# Changing a minibinder against a DUF6129 protein

The target is a DUF6129 domain-containing protein from Gammaproteobacteria, and the binder is a 74-residue minibinder.

Target sequence: MLNEARIDEIVSLVSQRGLDESCVAMLRQTYDDTHFTYCMDDDMNASRPFKSCEGFNVYLVSSADHCSTLTPDPELASGLVLAEVIEE

Starting design: HLRRFLGSFQTTYIEEVDGEELSGSVLLNAYLDENGNIIIEPEKVVKYSPDVDEKKVIESGMRLYYILLKQHLQ

All structures and outcomes here are model predictions, not experimental results.

The binder's first strand pairs with the target: Ser8 and Gln10 make backbone hydrogen bonds along the target's His66 to Thr69 stretch, and Phe9 rests against it. The binder's first helix runs across target Asn45, Met44, Asp43, Thr37 and His35, with a salt bridge from Arg63 to target Asp43 and hydrogen bonds from Gln71 to target Arg28 and Tyr38.

Each step alters the parent sequence, meaning the best design so far.

## 1. F5S

Binder Phe5, on the first strand, only grazes target His66. Predicted binding with F5S holds, and the parent sequence stays. Ser5 has no stable partner and binder Ser8 loses its packing against target Cys67, so these contacts seem dispensable.

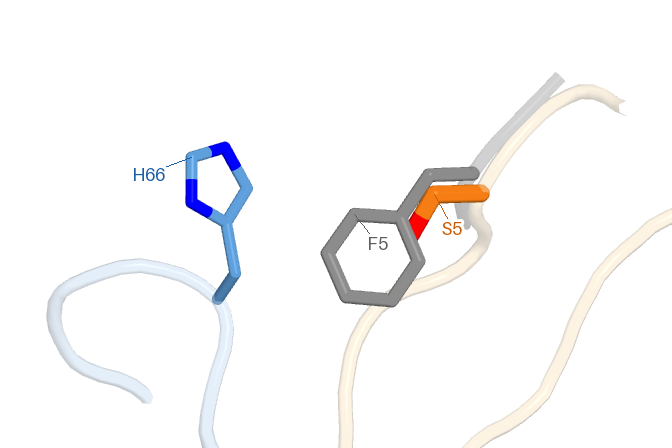
F5S beside target His66, with the old side chain gray, the new one orange and target residues blue. Each close-up shows one of several predicted models, with close polar atoms joined by dashes; the text goes by what most predictions agree on, which may be fewer bonds.

## 2. F9L/R63K/H72Q

Binder Phe9 lies against target Ser68 and Thr69, Arg63 pairs with target Asp43, and His72 meets target His35. With these changes present, the binder's grip is predicted to stay about the same, so none is kept. Leu9 still reaches Ser68 and Lys63 preserves the salt bridge, while Gln72 loses His35. Retaining hydrophobicity at 9 probably cushions the swap.

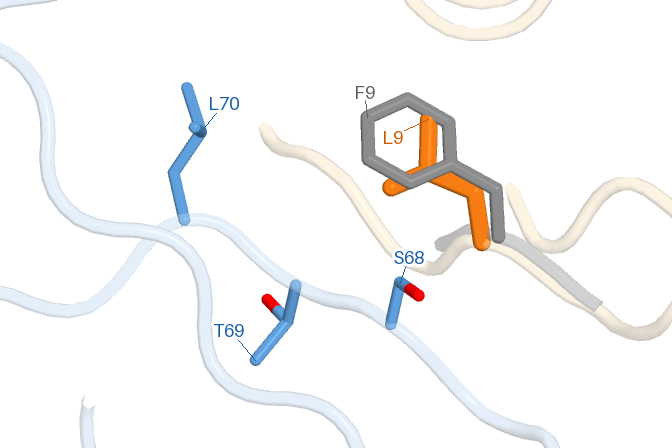
F9L with target Ser68, Thr69 and Leu70.

## 3. F9H

Histidine replaces the binder's Phe9 ring over target Ser68 and Thr69. Computed scoring places F9H far below the parent sequence. No reliable bound arrangement emerges; the site may need a less polar side chain than histidine.

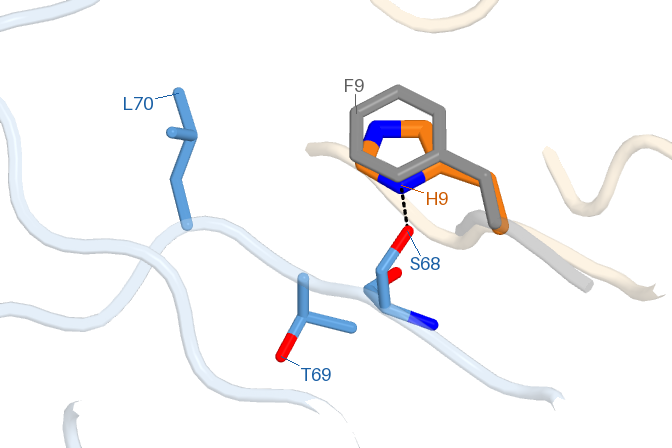
F9H with target Ser68, Thr69 and Leu70.

## 4. F9L/E21W

Binder Phe9 covers target Ser68 and Thr69, while Glu21, on the second strand, brushes target Arg48. When F9L/E21W enters the parent sequence, predicted binding is greatly weakened, and the binder's placement becomes uncertain. Leu9 is tolerated in step 2, which casts suspicion on trading an acid near arginine for bulky tryptophan, but E21W is not tested alone.

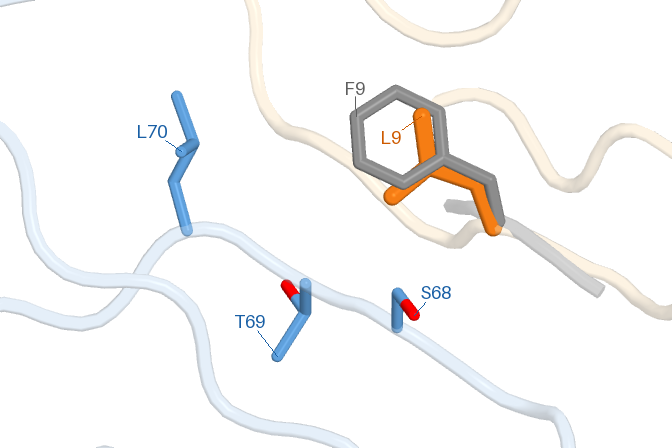
F9L near target Ser68, Thr69 and Leu70.

## 5. F9E

Glutamate takes the place of binder Phe9 against target Ser68 and Thr69. Modelled binding with F9E worsens sharply, leaving no dependable complex. Partly burying a charge is probably costly, consistent with a nonpolar preference here.

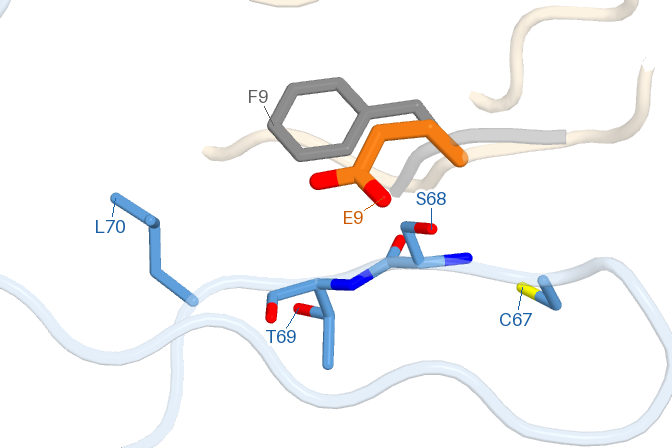
F9E laid onto the earlier design's pose, with target Cys67, Ser68, Thr69 and Leu70.

## 6. R63L

Arg63, on the binder helix, forms the salt bridge to target Asp43. Provided R63L is present, the grip is expected to hold, and the parent sequence stands. Leu63 leans on Asp43 without a charge, suggesting that packing can substitute for the ion pair.

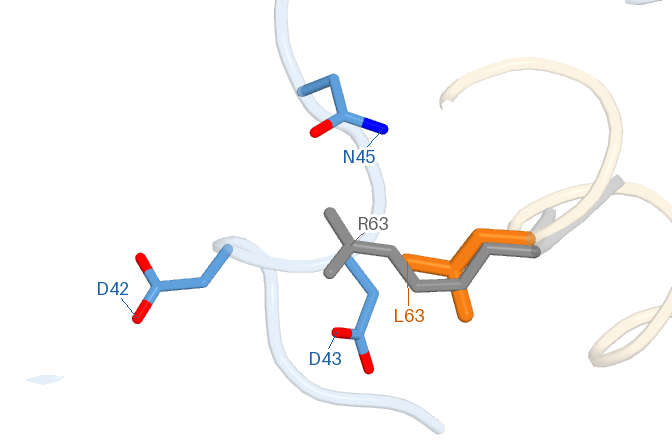
R63L with target Asp42, Asp43 and Asn45.

## 7. G7A/F9M/I14S

Along the binder's first strand, Gly7 skims target His66, Phe9 contacts target Ser68 and Thr69, and Ile14 just reaches target Ala46 and Arg48. The prediction places this trio well below the parent sequence, with no trustworthy docking. Disturbed strand pairing is plausible, but no single change can be blamed.

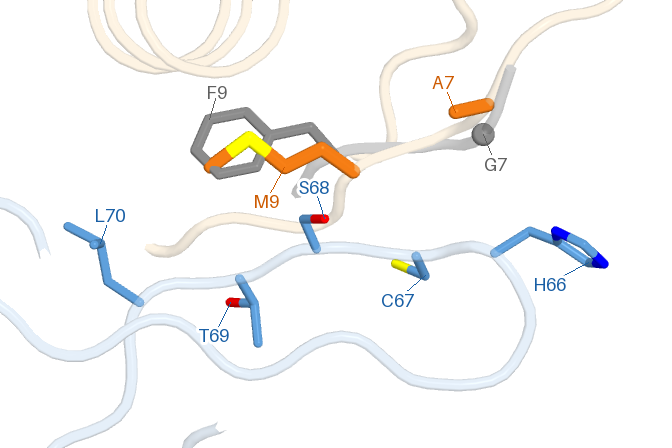
F9M and G7A with target His66 through Leu70.

## 8. L68N/H72L

On the binder helix, Leu68 touches target Thr37 and His72 touches target His35. When L68N/H72L is introduced, computed binding is severely weakened, and the model cannot settle on a complex. Polar asparagine may suit the leucine's site poorly, although Leu72 could also contribute.

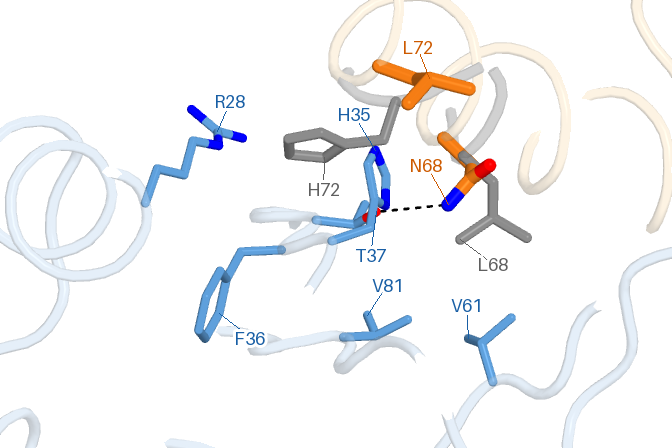
L68N and H72L amid target residues including His35, Thr37 and Val61.

## 9. I14G/R63K

Binder Ile14 lightly touches target Ala46 and Arg48, and Arg63 pairs with target Asp43. Predicted binding with I14G/R63K holds, so neither is adopted. Gly14 makes no lasting contact, while Lys63 keeps the salt bridge. The isoleucine appears to add little.

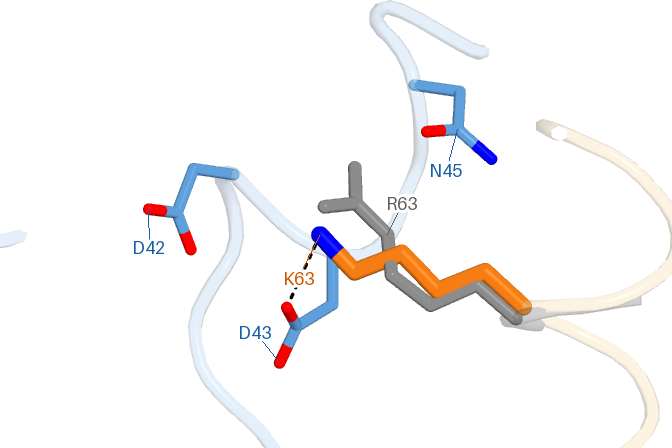
R63K with target Asp42, Asp43 and Asn45.

## 10. F5Y/S8D

Binder Phe5 grazes target His66; Ser8 bonds to target His66 and Ser68 and sits against Cys67. With F5Y/S8D present, the modelled grip stays level and the parent sequence remains. Tyr5 settles onto His66, and Asp8 keeps the serine's contacts, probably because those hydrogen bonds use only backbone atoms.

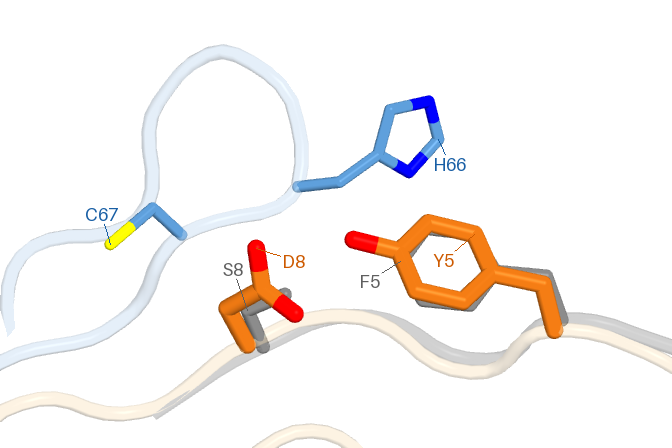
S8D and F5Y with target His66 and Cys67.

## 11. L64F/I67F

Binder Leu64 and Ile67 press from the helix onto target Met44 and Asp43, respectively. Computed scoring puts L64F/I67F far beneath the parent sequence. No credible binding mode remains, perhaps because the added rings crowd the helix off the target.

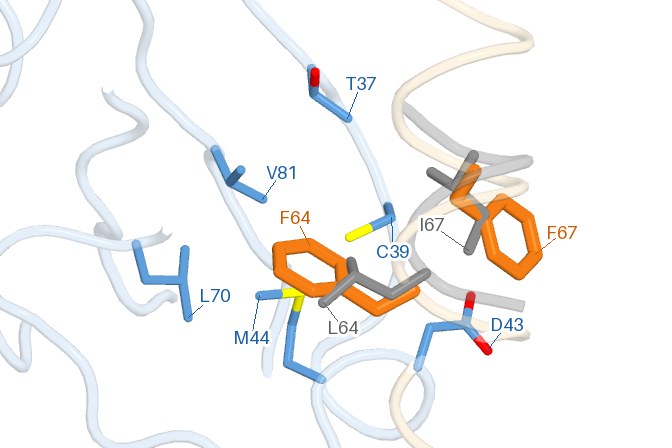
L64F and I67F amid target residues including Cys39, Asp43 and Met44.

## 12. L68F/Q74Y

Binder Leu68 contacts target Thr37, while the terminal Gln74 has no regular partner. When L68F/Q74Y is introduced, predicted binding is essentially unchanged, and neither is kept. Phe68 reaches target Val61 and Ser68, Tyr74 stays free, and binder Phe9 loses target Thr69. Gains and losses may cancel.

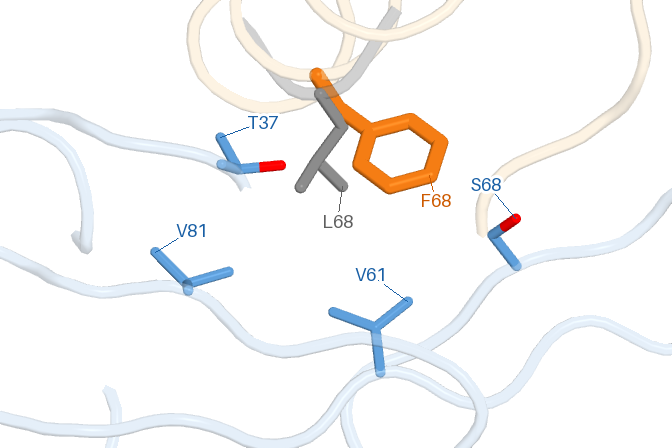
L68F with target Thr37, Val61, Ser68 and Val81.

## 13. L68M

Binder Leu68, against target Thr37, becomes methionine. Predicted binding with L68M improves, and this becomes the parent sequence. Met68 contacts target Val61. Its flexible, unbranched chain may reach that hydrophobic surface better than leucine does, without phenylalanine's rigid bulk.

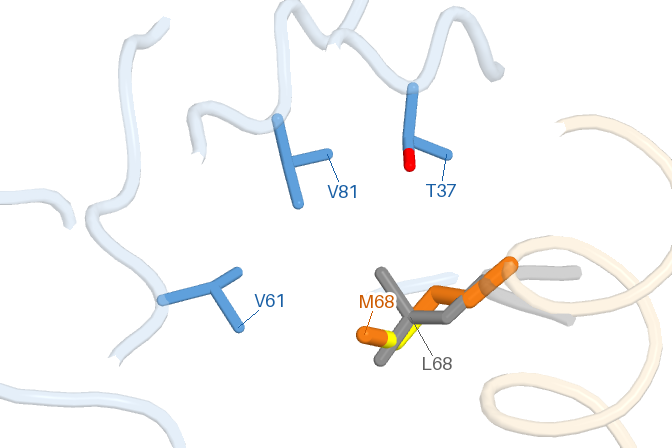
L68M with target Thr37, Val61 and Val81.

## 14. R63Y/L64M

Binder Arg63 pairs with target Asp43, and Leu64 rests on target Met44. With R63Y/L64M present, the hold is predicted to loosen greatly, leaving no reliable placement. Position 63 accepts lysine and leucine, so losing Leu64 is a plausible cause, though tyrosine's bulk could matter too.

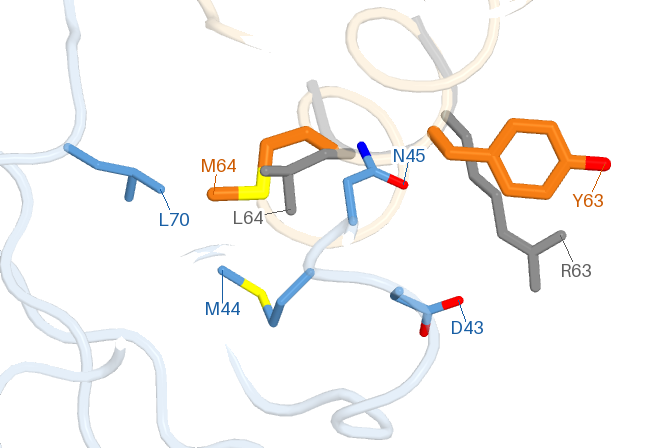
L64M and R63Y laid onto the earlier design's pose, with target Asp43, Met44, Asn45 and Leu70.

## 15. F5E/F9V/Y13H

On the binder strand, Phe5 and Tyr13 brush target His66 and Asn45, respectively, while Phe9 covers target Ser68 and Thr69. The model ranks this combination far below the parent sequence and finds no convincing complex. Valine may be too short at 9, but its effect cannot be separated from the others.

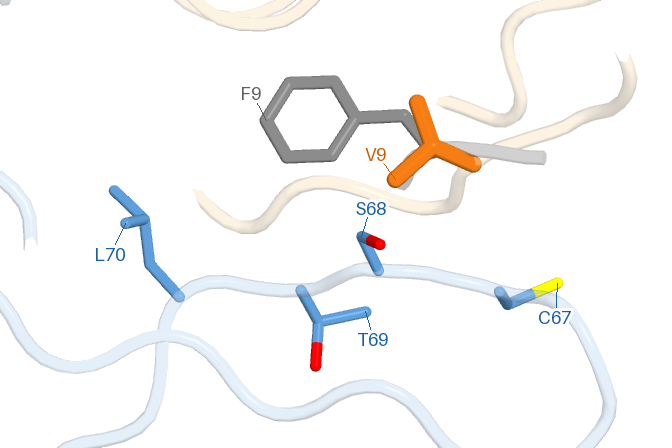
F9V with target Cys67, Ser68, Thr69 and Leu70.

## 16. F5Y/H72Q

Binder Phe5 skims target His66, and His72 lies against target His35. When F5Y/H72Q joins the parent sequence, computed binding is improved, and both carry forward with L68M. Tyr5 engages His66 more fully, while Gln72 only grazes His35. Closer packing at 5 may help, but each change also appears in an earlier neutral combination, so the contacts do not fully explain the gain.

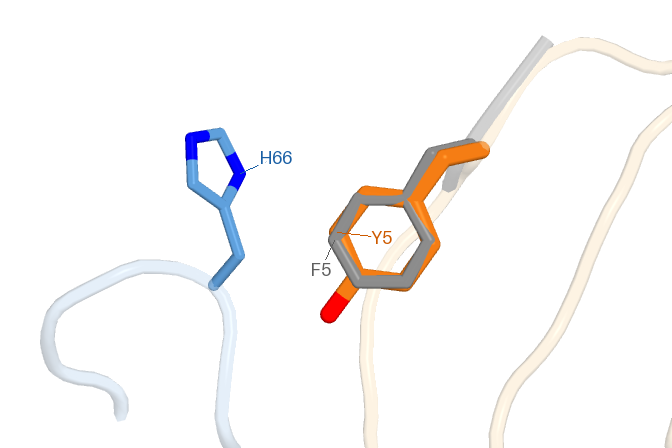
F5Y with target His66.

## 17. Q10Y/Y65W/Q71W

Binder Gln10 pairs with the backbone of target Ser68, and Tyr65 has no stable contact. Binder Gln71 touches target Thr37 and Tyr38 and hydrogen-bonds to Arg28 and the Tyr38 backbone. Predicted binding with Q10Y/Y65W/Q71W improves, and all are kept.

Tyr10 retains the pairing and adds a backbone bond to target Thr69, while Trp65 reaches target Ser68. Trp71 keeps the Tyr38 bond and spreads across target Glu21, Val24, Arg28, Thr37 and Tyr38, and binder Gln74 now hydrogen-bonds to Arg28. Broader aromatic coverage likely helps, though no change is isolated.

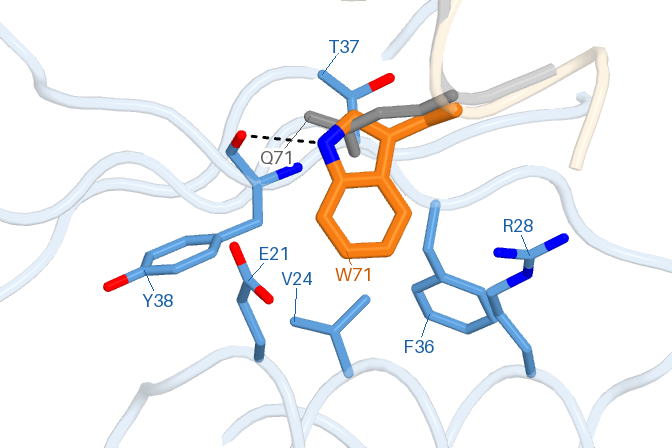
Q71W with target Glu21, Val24, Arg28, Phe36, Thr37 and Tyr38.

## The final design and what the target favors

The best design carries F5Y/Q10Y/Y65W/L68M/Q71W/H72Q. It is predicted to bind far better than the start, with a confidently modelled interface.

Final sequence: HLRRYLGSFYTTYIEEVDGEELSGSVLLNAYLDENGNIIIEPEKVVKYSPDVDEKKVIESGMRLWYIMLKWQLQ

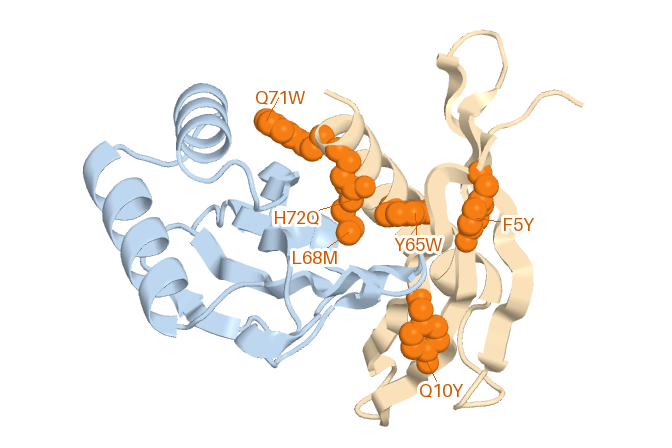
The final complex, with the target pale blue, the binder pale orange and side chains that differ from the start as orange spheres.

The predictions favor a binder strand that pairs through its backbone at positions 8 and 10, with a nonpolar side chain between them. Phenylalanine is the safest choice at 9, and leucine is tolerated in one combination.

On the binder helix, they favor methionine at 68, directed toward target Val61, the only gain traced to a single change. Leu64 and Ile67 supply aliphatic packing around target Met44 and Asp43, while position 63 accepts arginine, lysine or leucine. Binder Tyr5 with Gln72, and Tyr10 with Trp65 and Trp71, are favored as groups, with Trp71 covering the patch around target Arg28 and Tyr38.

The clearest things to avoid are histidine or glutamate at binder position 9. On the less direct evidence of combined changes, the predictions also discourage replacing Leu64, enlarging Ile67 or placing asparagine at 68.